A nanobody against a putative quinol monooxygenase

The site on this putative quinol monooxygenase from Plasticicumulans sp. mixes alanine-rich helical surface with aromatic rings and a few polar and charged side chains. A binder has to cover the nonpolar parts while compensating the polar groups for the water they lose. Every structure and every effect on binding described here is computed, not measured.

Target sequence: MLTVIARIEARPEFAACLKQAMLALLAPTRAEPGCLAYELLESSDDPALIFFHERWADRDALEAHWQSAHLLAYRDATKGWIDRRELTVLRPVEP

Starting nanobody: QVQLQESGGGLVQAGGSLRLSCAASGRISSIYPSGWYRQAPGKERELVATITSSGNTGYADSVRGRFTIARDNAKNTVYLQMNSLNPEDTAVYYCNALVILEDGALLGAYWGQGTQVTVSS

Folding the sequences together gives this model.
Amino acid sequence: MLTVIARIEARPEFAACLKQAMLALLAPTRAEPGCLAYELLESSDDPALIFFHERWADRDALEAHWQSAHLLAYRDATKGWIDRRELTVLRPVEP
Amino acid sequence: QVQLQESGGGLVQAGGSLRLSCAASGRISSIYPSGWYRQAPGKERELVATITSSGNTGYADSVRGRFTIARDNAKNTVYLQMNSLNPEDTAVYYCNALVILEDGALLGAYWGQGTQVTVSS
């Protein structure tokens, strides 16, 4: 089981449109095999700072997601709307 | 199955105005967000303006105050009103949209073929 945190800094003037495009990813991503959770979050203080919080069954499911038609279409359509994106793949700390 | 068609480009003198349209056709549930981009000769395509389904807009600094993006949901059409045009606005203008199909399951990105805007001094 993997947790992914994607941190996205939108260009501020395009943040509203970017979030609408991100909302459009939720349904098709949640329907993917191995998607356990897929949440869109924004900073309470900065509307241009946006996060995806994700849980995936395994690495194969996550890699299939990265090649999905809906994610690739989203990236193509929103090119130029984002200043910075950072993705961190995480696993639980074992006791 | 989804097509975007731009119209309204042409030749205009500096200080003039043009209105571009981007009409979407096909089996679609929603066309949003939408954006306009432009590409001048020898330059990379750049973002000009965006609009959400609820009408929230964003503009590049170079066009803020001169260009207005708007939408008509009943016609699945997005417009770009361009006022106070100058020669640096000369470019091919492209629209795009993210499209959700009627069943809500598929997300597609679509681009128009482009419309030429030429601003003469």

Numbering is sequential along each chain and follows no antibody scheme. At the start, the binder's CDR1 and CDR2 lie around target C17 and Q20, and CDR3 covers target A21, A24, A73 and A77. In the framework, Y37 hydrogen-bonds to target W81 and the backbone of K79, L47 rests on target F14 and W81, and W111 hydrogen-bonds to target D76. Each step changes the best binder so far, the incumbent, and is judged against it.

Step 1 is Y59->H/L107->W. Y59 in CDR2 grazes target E13 and F14, and L107 in CDR3 lies against target A24. Predicted affinity is far lower, and the starting design stays. The variant cannot be placed reliably on the target. Tryptophan may be too large for its position, but the two changes cannot be separated.

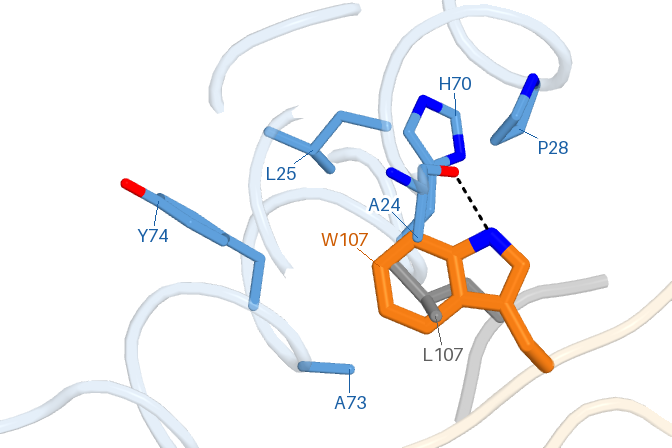
L107->W near target A24, H70 and Y74, with the old side chain gray, the new one orange and target residues blue. Here and below, any dashes link polar atoms that lie close in one sampled model; the text goes by what most predictions agree on, which may be fewer bonds.

Step 2 is T52->S, in CDR2, where threonine touches target A16, C17 and Q20. The change is predicted to be beneficial and is carried forward. Serine keeps only the C17 contact, while binder Y37 gains packing against target K79 and binder L98 against target A73. Removing a methyl group may let the whole face settle differently.

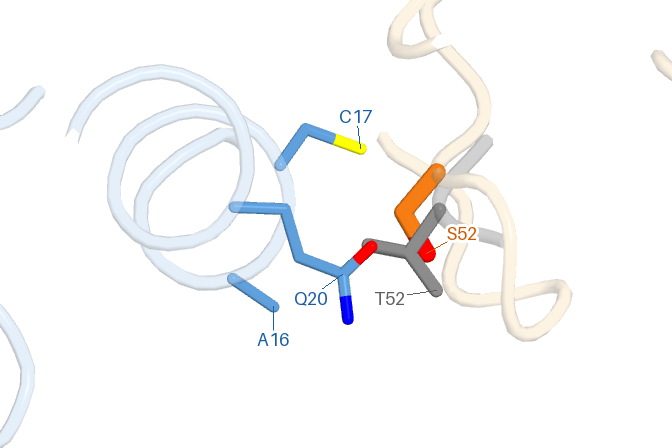
T52->S beside target A16, C17 and Q20.

Step 3 combines Y32->I/T50->I/G58->A. Y32 in CDR1 touches target Q20 and A24; in CDR2, T50 sits against target F14, C17 and W81, and G58 skims target E13 and F14. The variant is inferior by the score and is dropped. I32 keeps only A24, I50 keeps the threonine's partners, and A58 meets E13 and F14 more fully. However, binder Y37 and N96 lose their hydrogen bonds to the backbone of target K79 and A77. Added bulk in CDR2 may shift the binder.

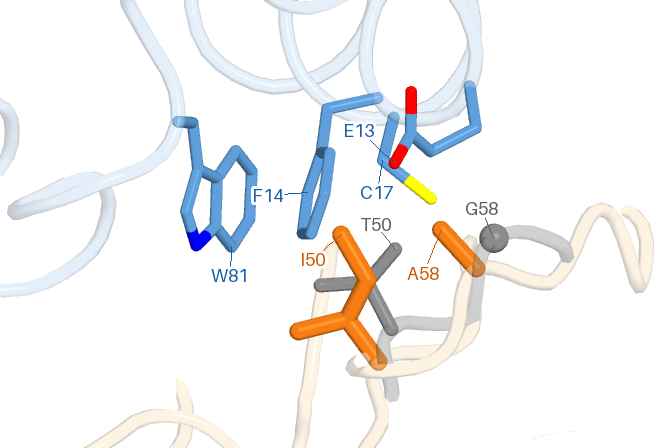
T50->I/G58->A with target E13, F14, C17 and W81.

Step 4 makes the single change Y32->R, replacing the ring that lies on target Q20 and A24. It is expected to reduce affinity greatly and is not kept. No dependable binding geometry emerges. A flexible, charged side chain is probably a poor partner for the methyl group of A24.

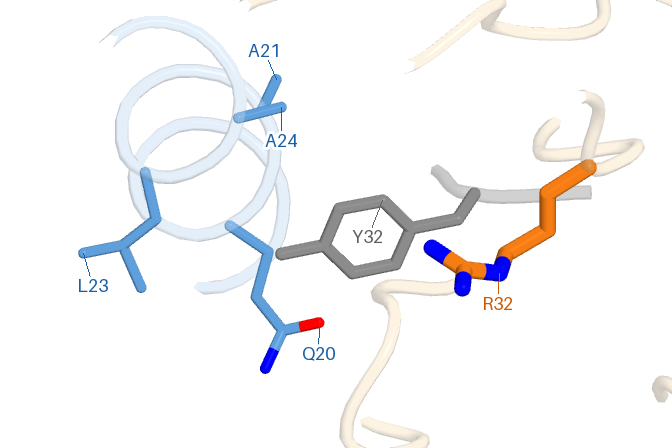
Y32->R, laid onto the earlier pose, near target Q20, A21 and A24.

Step 5 is T50->K/S53->T, both in CDR2. T50 contacts target F14, C17 and W81, while S53 hydrogen-bonds to target Q20. The pair is predicted to be strongly deleterious and is discarded. The position of the binder becomes uncertain. Burying lysine beside aromatic rings, with no counter-charge, is a plausible cause, though T53 may contribute.

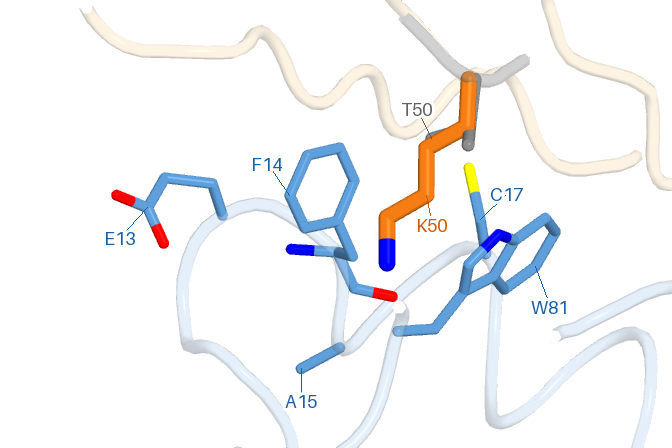
T50->K, laid onto the earlier pose, among target F14, C17 and W81.

Step 6 is L98->M, in CDR3, where leucine spans target A21, A73 and A77. Predicted affinity is much lower, so leucine stays. Methionine retains A21 and A77 but misses A73, and the losses spread to packing by binder Y32 and Y37 and the hydrogen bond from binder N96. Branched leucine seems to fit this alanine surface better than a linear chain of similar size.

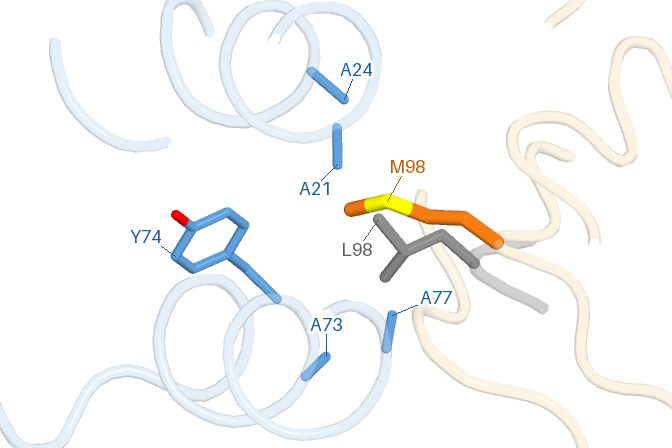
L98->M against target A21, A73 and A77.

Step 7 joins G58->P/N96->D/I100->L. G58 lightly touches target E13 and F14; in CDR3, N96 hydrogen-bonds to the backbone of target A77, and I100 now has no consistent partner. The result is far inferior by the score and is set aside. It yields no trustworthy complex. Aspartate cannot donate a hydrogen bond to a backbone carbonyl as asparagine can, and proline may distort CDR2, so either could be responsible.

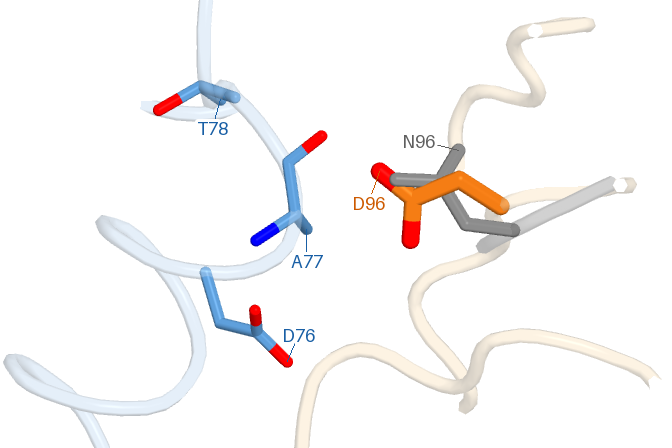
N96->D, laid onto the earlier pose, beside target D76 and A77.

Step 8 is N96->W alone, replacing the amide bonded to target A77. This is expected to reduce affinity sharply, and the incumbent stands. Tryptophan lies against target A77 and W81, and binder Y37 gains a bond to the A77 backbone, but binder Y32, Y37 and L98 lose packing on target Q20, K79 and A73, respectively. The large ring probably makes its contacts at the expense of the surrounding fit.

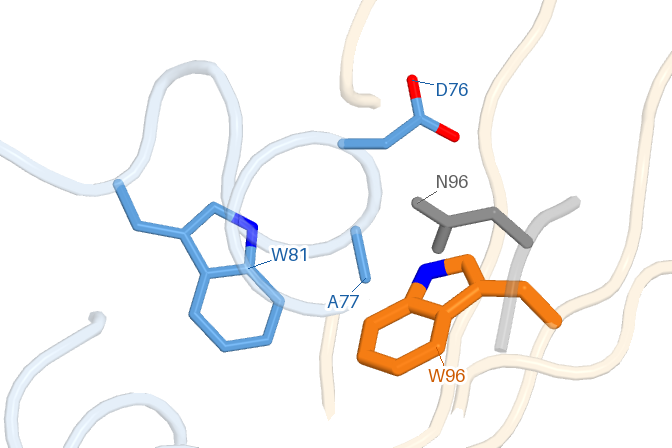
N96->W with target D76, A77 and W81.

Step 9 is Y59->S, at a tyrosine that only brushes target E13 and F14. It is predicted to be neutral and is not adopted. Serine brushes the same residues, which suggests that the ring contributes little.

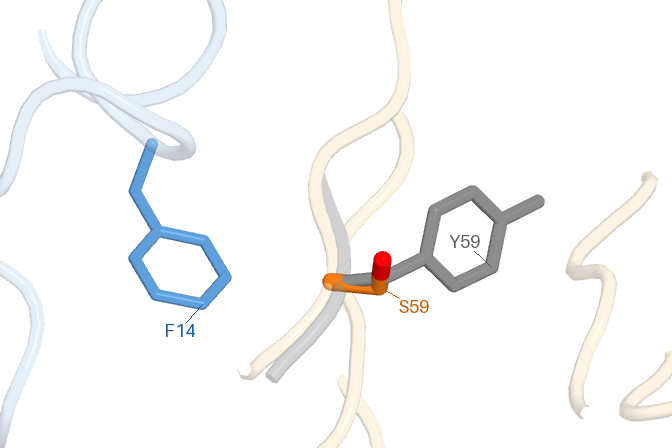
Y59->S near target F14.

Step 10 pairs S53->A/I100->W. S53 hydrogen-bonds to target Q20, whereas I100 makes no regular contact. Predicted affinity is far lower, and neither change is kept. There is no reliable bound structure to inspect. The missing hydroxyl, the added bulk in CDR3, or both could account for it.

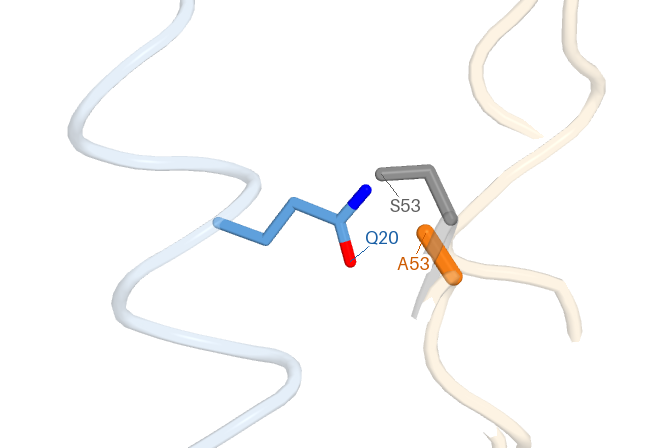
S53->A beside target Q20.

Step 11 is T50->D/S52->R. Both old residues touch target C17, and T50 also meets target F14 and W81. The combination is predicted to be highly deleterious and is dropped. The binder finds no well-defined orientation. Stripping water from aspartate in a nonpolar patch is likely to be costly, and arginine may not fit where serine does.

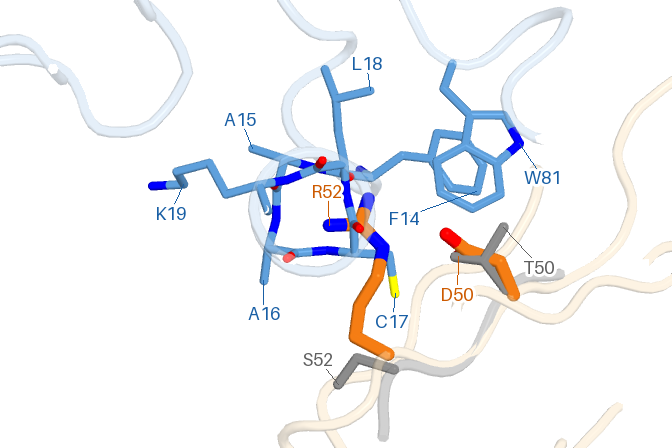
T50->D/S52->R, laid onto the earlier pose, near target F14, C17 and W81.

Step 12 is P33->S/N56->V/L106->W. P33 in CDR1 rests on target A21 and W81, N56 in CDR2 touches target A16, and L106 in CDR3 has no stable contact. The variant is much inferior by the score and goes no further. S33 hardly reaches the proline's partners, V56 keeps A16, and W106 just grazes target A69. Binder S52 also loses target C17, and binder S53 its backbone bond to target Q20. Weaker nonpolar packing at position 33 is a reasonable, though unisolated, explanation.

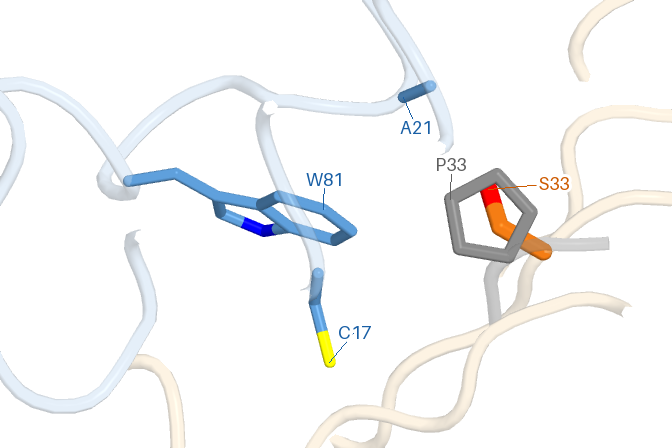
P33->S with target C17, A21 and W81.

Step 13 brings together Y32->F/S52->Y/S53->H. Y32 lies on target Q20 and A24, S52 touches target C17, and S53 bonds to Q20. The set is expected to reduce affinity severely and is discarded. No credible placement is found. Rings in place of neighbouring serines probably crowd CDR2 against the target helix.

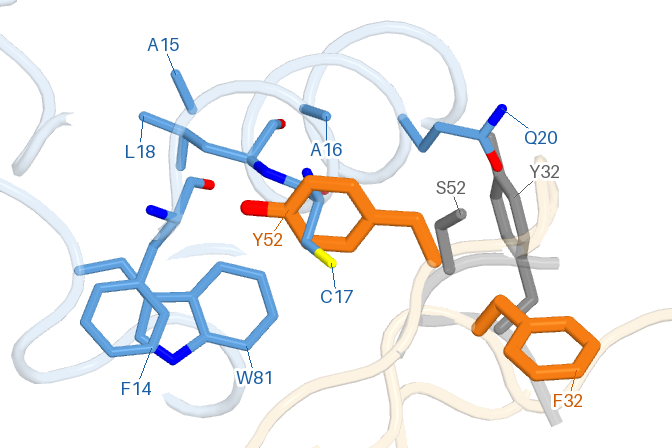
Y32->F/S52->Y, laid onto the earlier pose, near target A16, C17 and Q20.

Step 14 is P33->V/A109->S. P33 contacts target A21 and W81, and A109 in CDR3 contacts target A73, D76 and A77. Predicted affinity is far higher, and this becomes the incumbent. V33 adds target Q20 to the proline's partners, while S109 gives up A77 and hydrogen-bonds to D76. Binder Y37 takes over from binder N96 in bonding to the A77 backbone, and binder L98 reaches target Y74, although binder S53 loses its backbone bond to Q20. Better nonpolar filling and a hydroxyl for the carboxylate may both help; neither is tested alone.

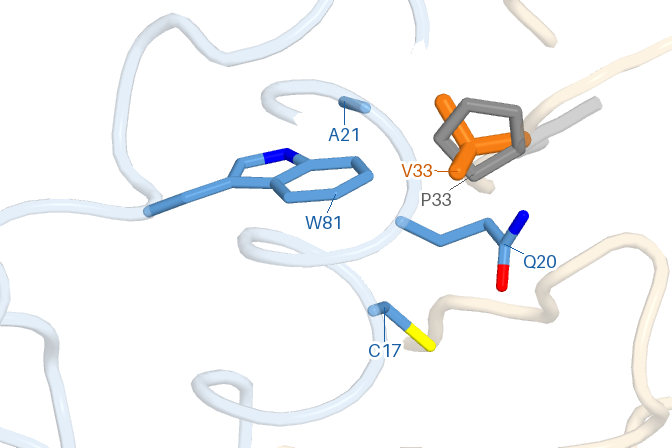
P33->V with target Q20, A21 and W81.

Step 15 is G58->P/L107->G/S109->D. G58 skims target E13, F14 and C17, L107 covers target A24 and H70, and S109 touches target A73 and bonds to target D76. These changes are predicted to be strongly deleterious and are not retained. The complex is no longer modelled with confidence. Aspartate would be expected to repel D76, glycine removes a nonpolar contact, and proline may again strain CDR2.

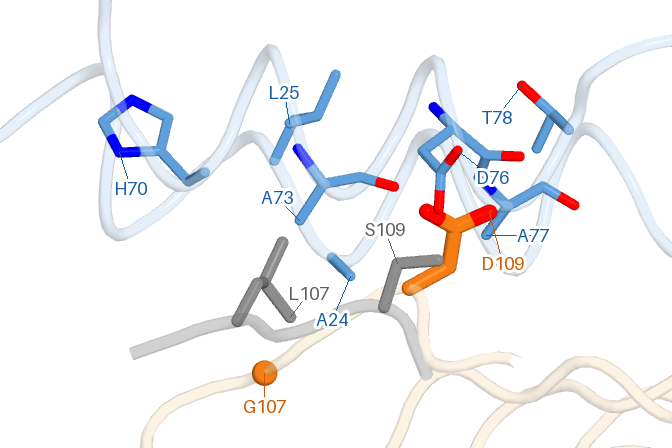
L107->G/S109->D, laid onto the earlier pose, near target A24, H70 and D76.

Step 16 is Y32->I/S52->D/S54->V. In the incumbent, Y32 touches target A24, S52 touches target C17 and Q20, and S54 in CDR2 only just reaches Q20. The set is expected to enhance affinity and is carried forward whole. I32 and D52 keep their predecessors' partners, V54 sits against Q20, and binder W111 gains packing on target D76, while binder V33 lets go of Q20. The added packing may explain the gain, but no single change can be credited.

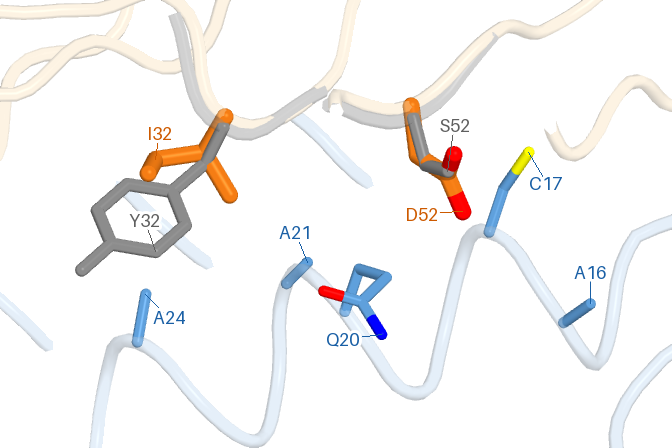
Y32->I/S52->D with target C17, Q20 and A24.

Step 17 is T50->W, at the threonine lying against target F14, C17 and W81. Predicted affinity is much lower, and threonine stays. Tryptophan trades C17 for target A77, binder Y37 loses its hydrogen bonds to W81 and the A77 backbone, and binder V33 leaves target A21. The ring appears to wedge the centre of the interface apart.

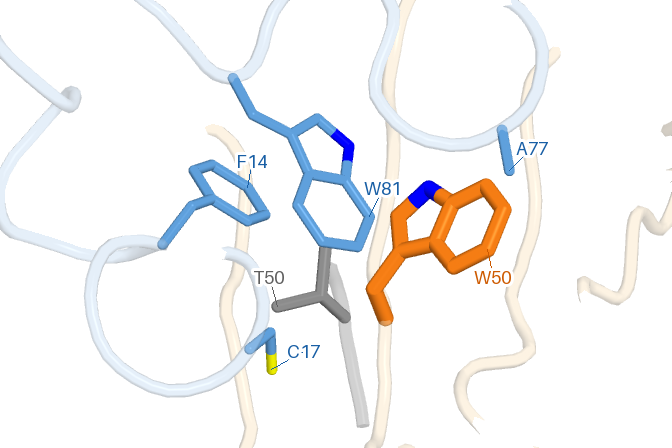
T50->W among target F14, C17, A77 and W81.

Step 18 is D52->S/V54->A/N56->D. D52 contacts target C17 and Q20, V54 also touches Q20, and N56 touches target A16. The combination is predicted to be neutral, so the incumbent remains. Each replacement keeps the same partners. Unless opposing effects cancel, neither the charge at 52 nor the valine at 54 seems essential.

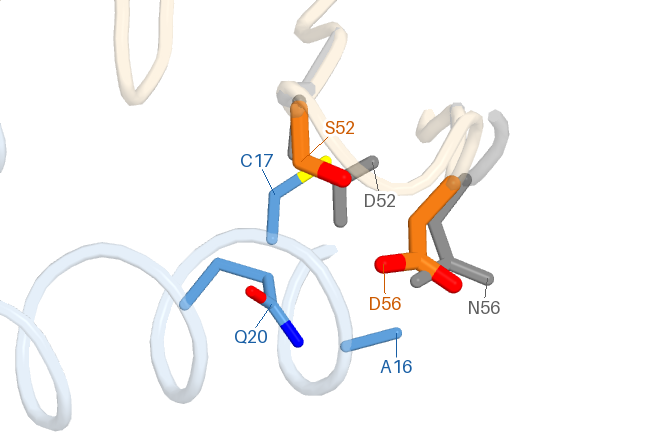
D52->S/N56->D beside target A16, C17 and Q20.

The best design overall comes from step 16 and carries Y32->I/P33->V/T52->D/S54->V/A109->S. It is far superior to the start by the score, and its interface is predicted with confidence.

Final nanobody: QVQLQESGGGLVQAGGSLRLSCAASGRISSIIVSGWYRQAPGKERELVATIDSVGNTGYADSVRGRFTIARDNAKNTVYLQMNSLNPEDTAVYYCNALVILEDGALLGSYWGQGTQVTVSS

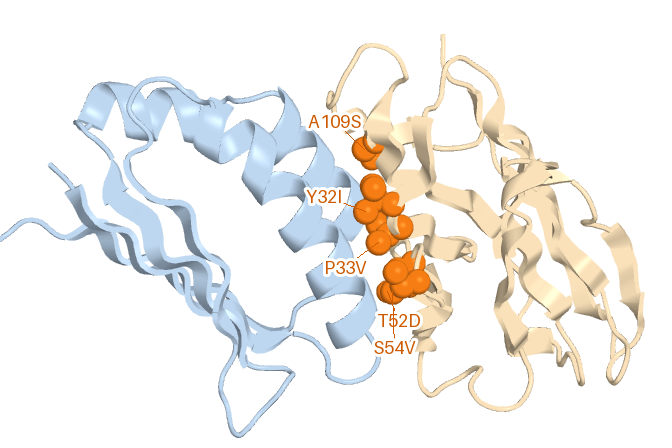
The final complex, with the target pale blue, the binder pale orange and the side chains that differ from the start as orange spheres.

The predictions favor a binder that covers target F14, C17, W81 and the helical alanines with compact side chains. On the binder, that means threonine at 50 and leucine at 98, both supported by single changes, along with valine at 33 and the leucines at 47 and 107. Position 32 accepts tyrosine or isoleucine over target A24. The hydrogen bonds come from binder Y37, to target W81 and the nearby backbone, and from binder S109 and W111, to target D76. The framework residues are never varied, so their importance is inferred from contacts alone.

In CDR2, the predictions favor a short side chain such as serine or aspartate at 52, and serine at 53, although that serine is only ever replaced alongside other changes. Positions 54, 56 and 59 appear more tolerant. The clearest things to avoid are tryptophan at 50 or 96, methionine at 98 and arginine at 32. Combined changes also argue, less firmly, against charge at 50, large residues at 52, proline at 58, and acids at 96 or 109 near target D76.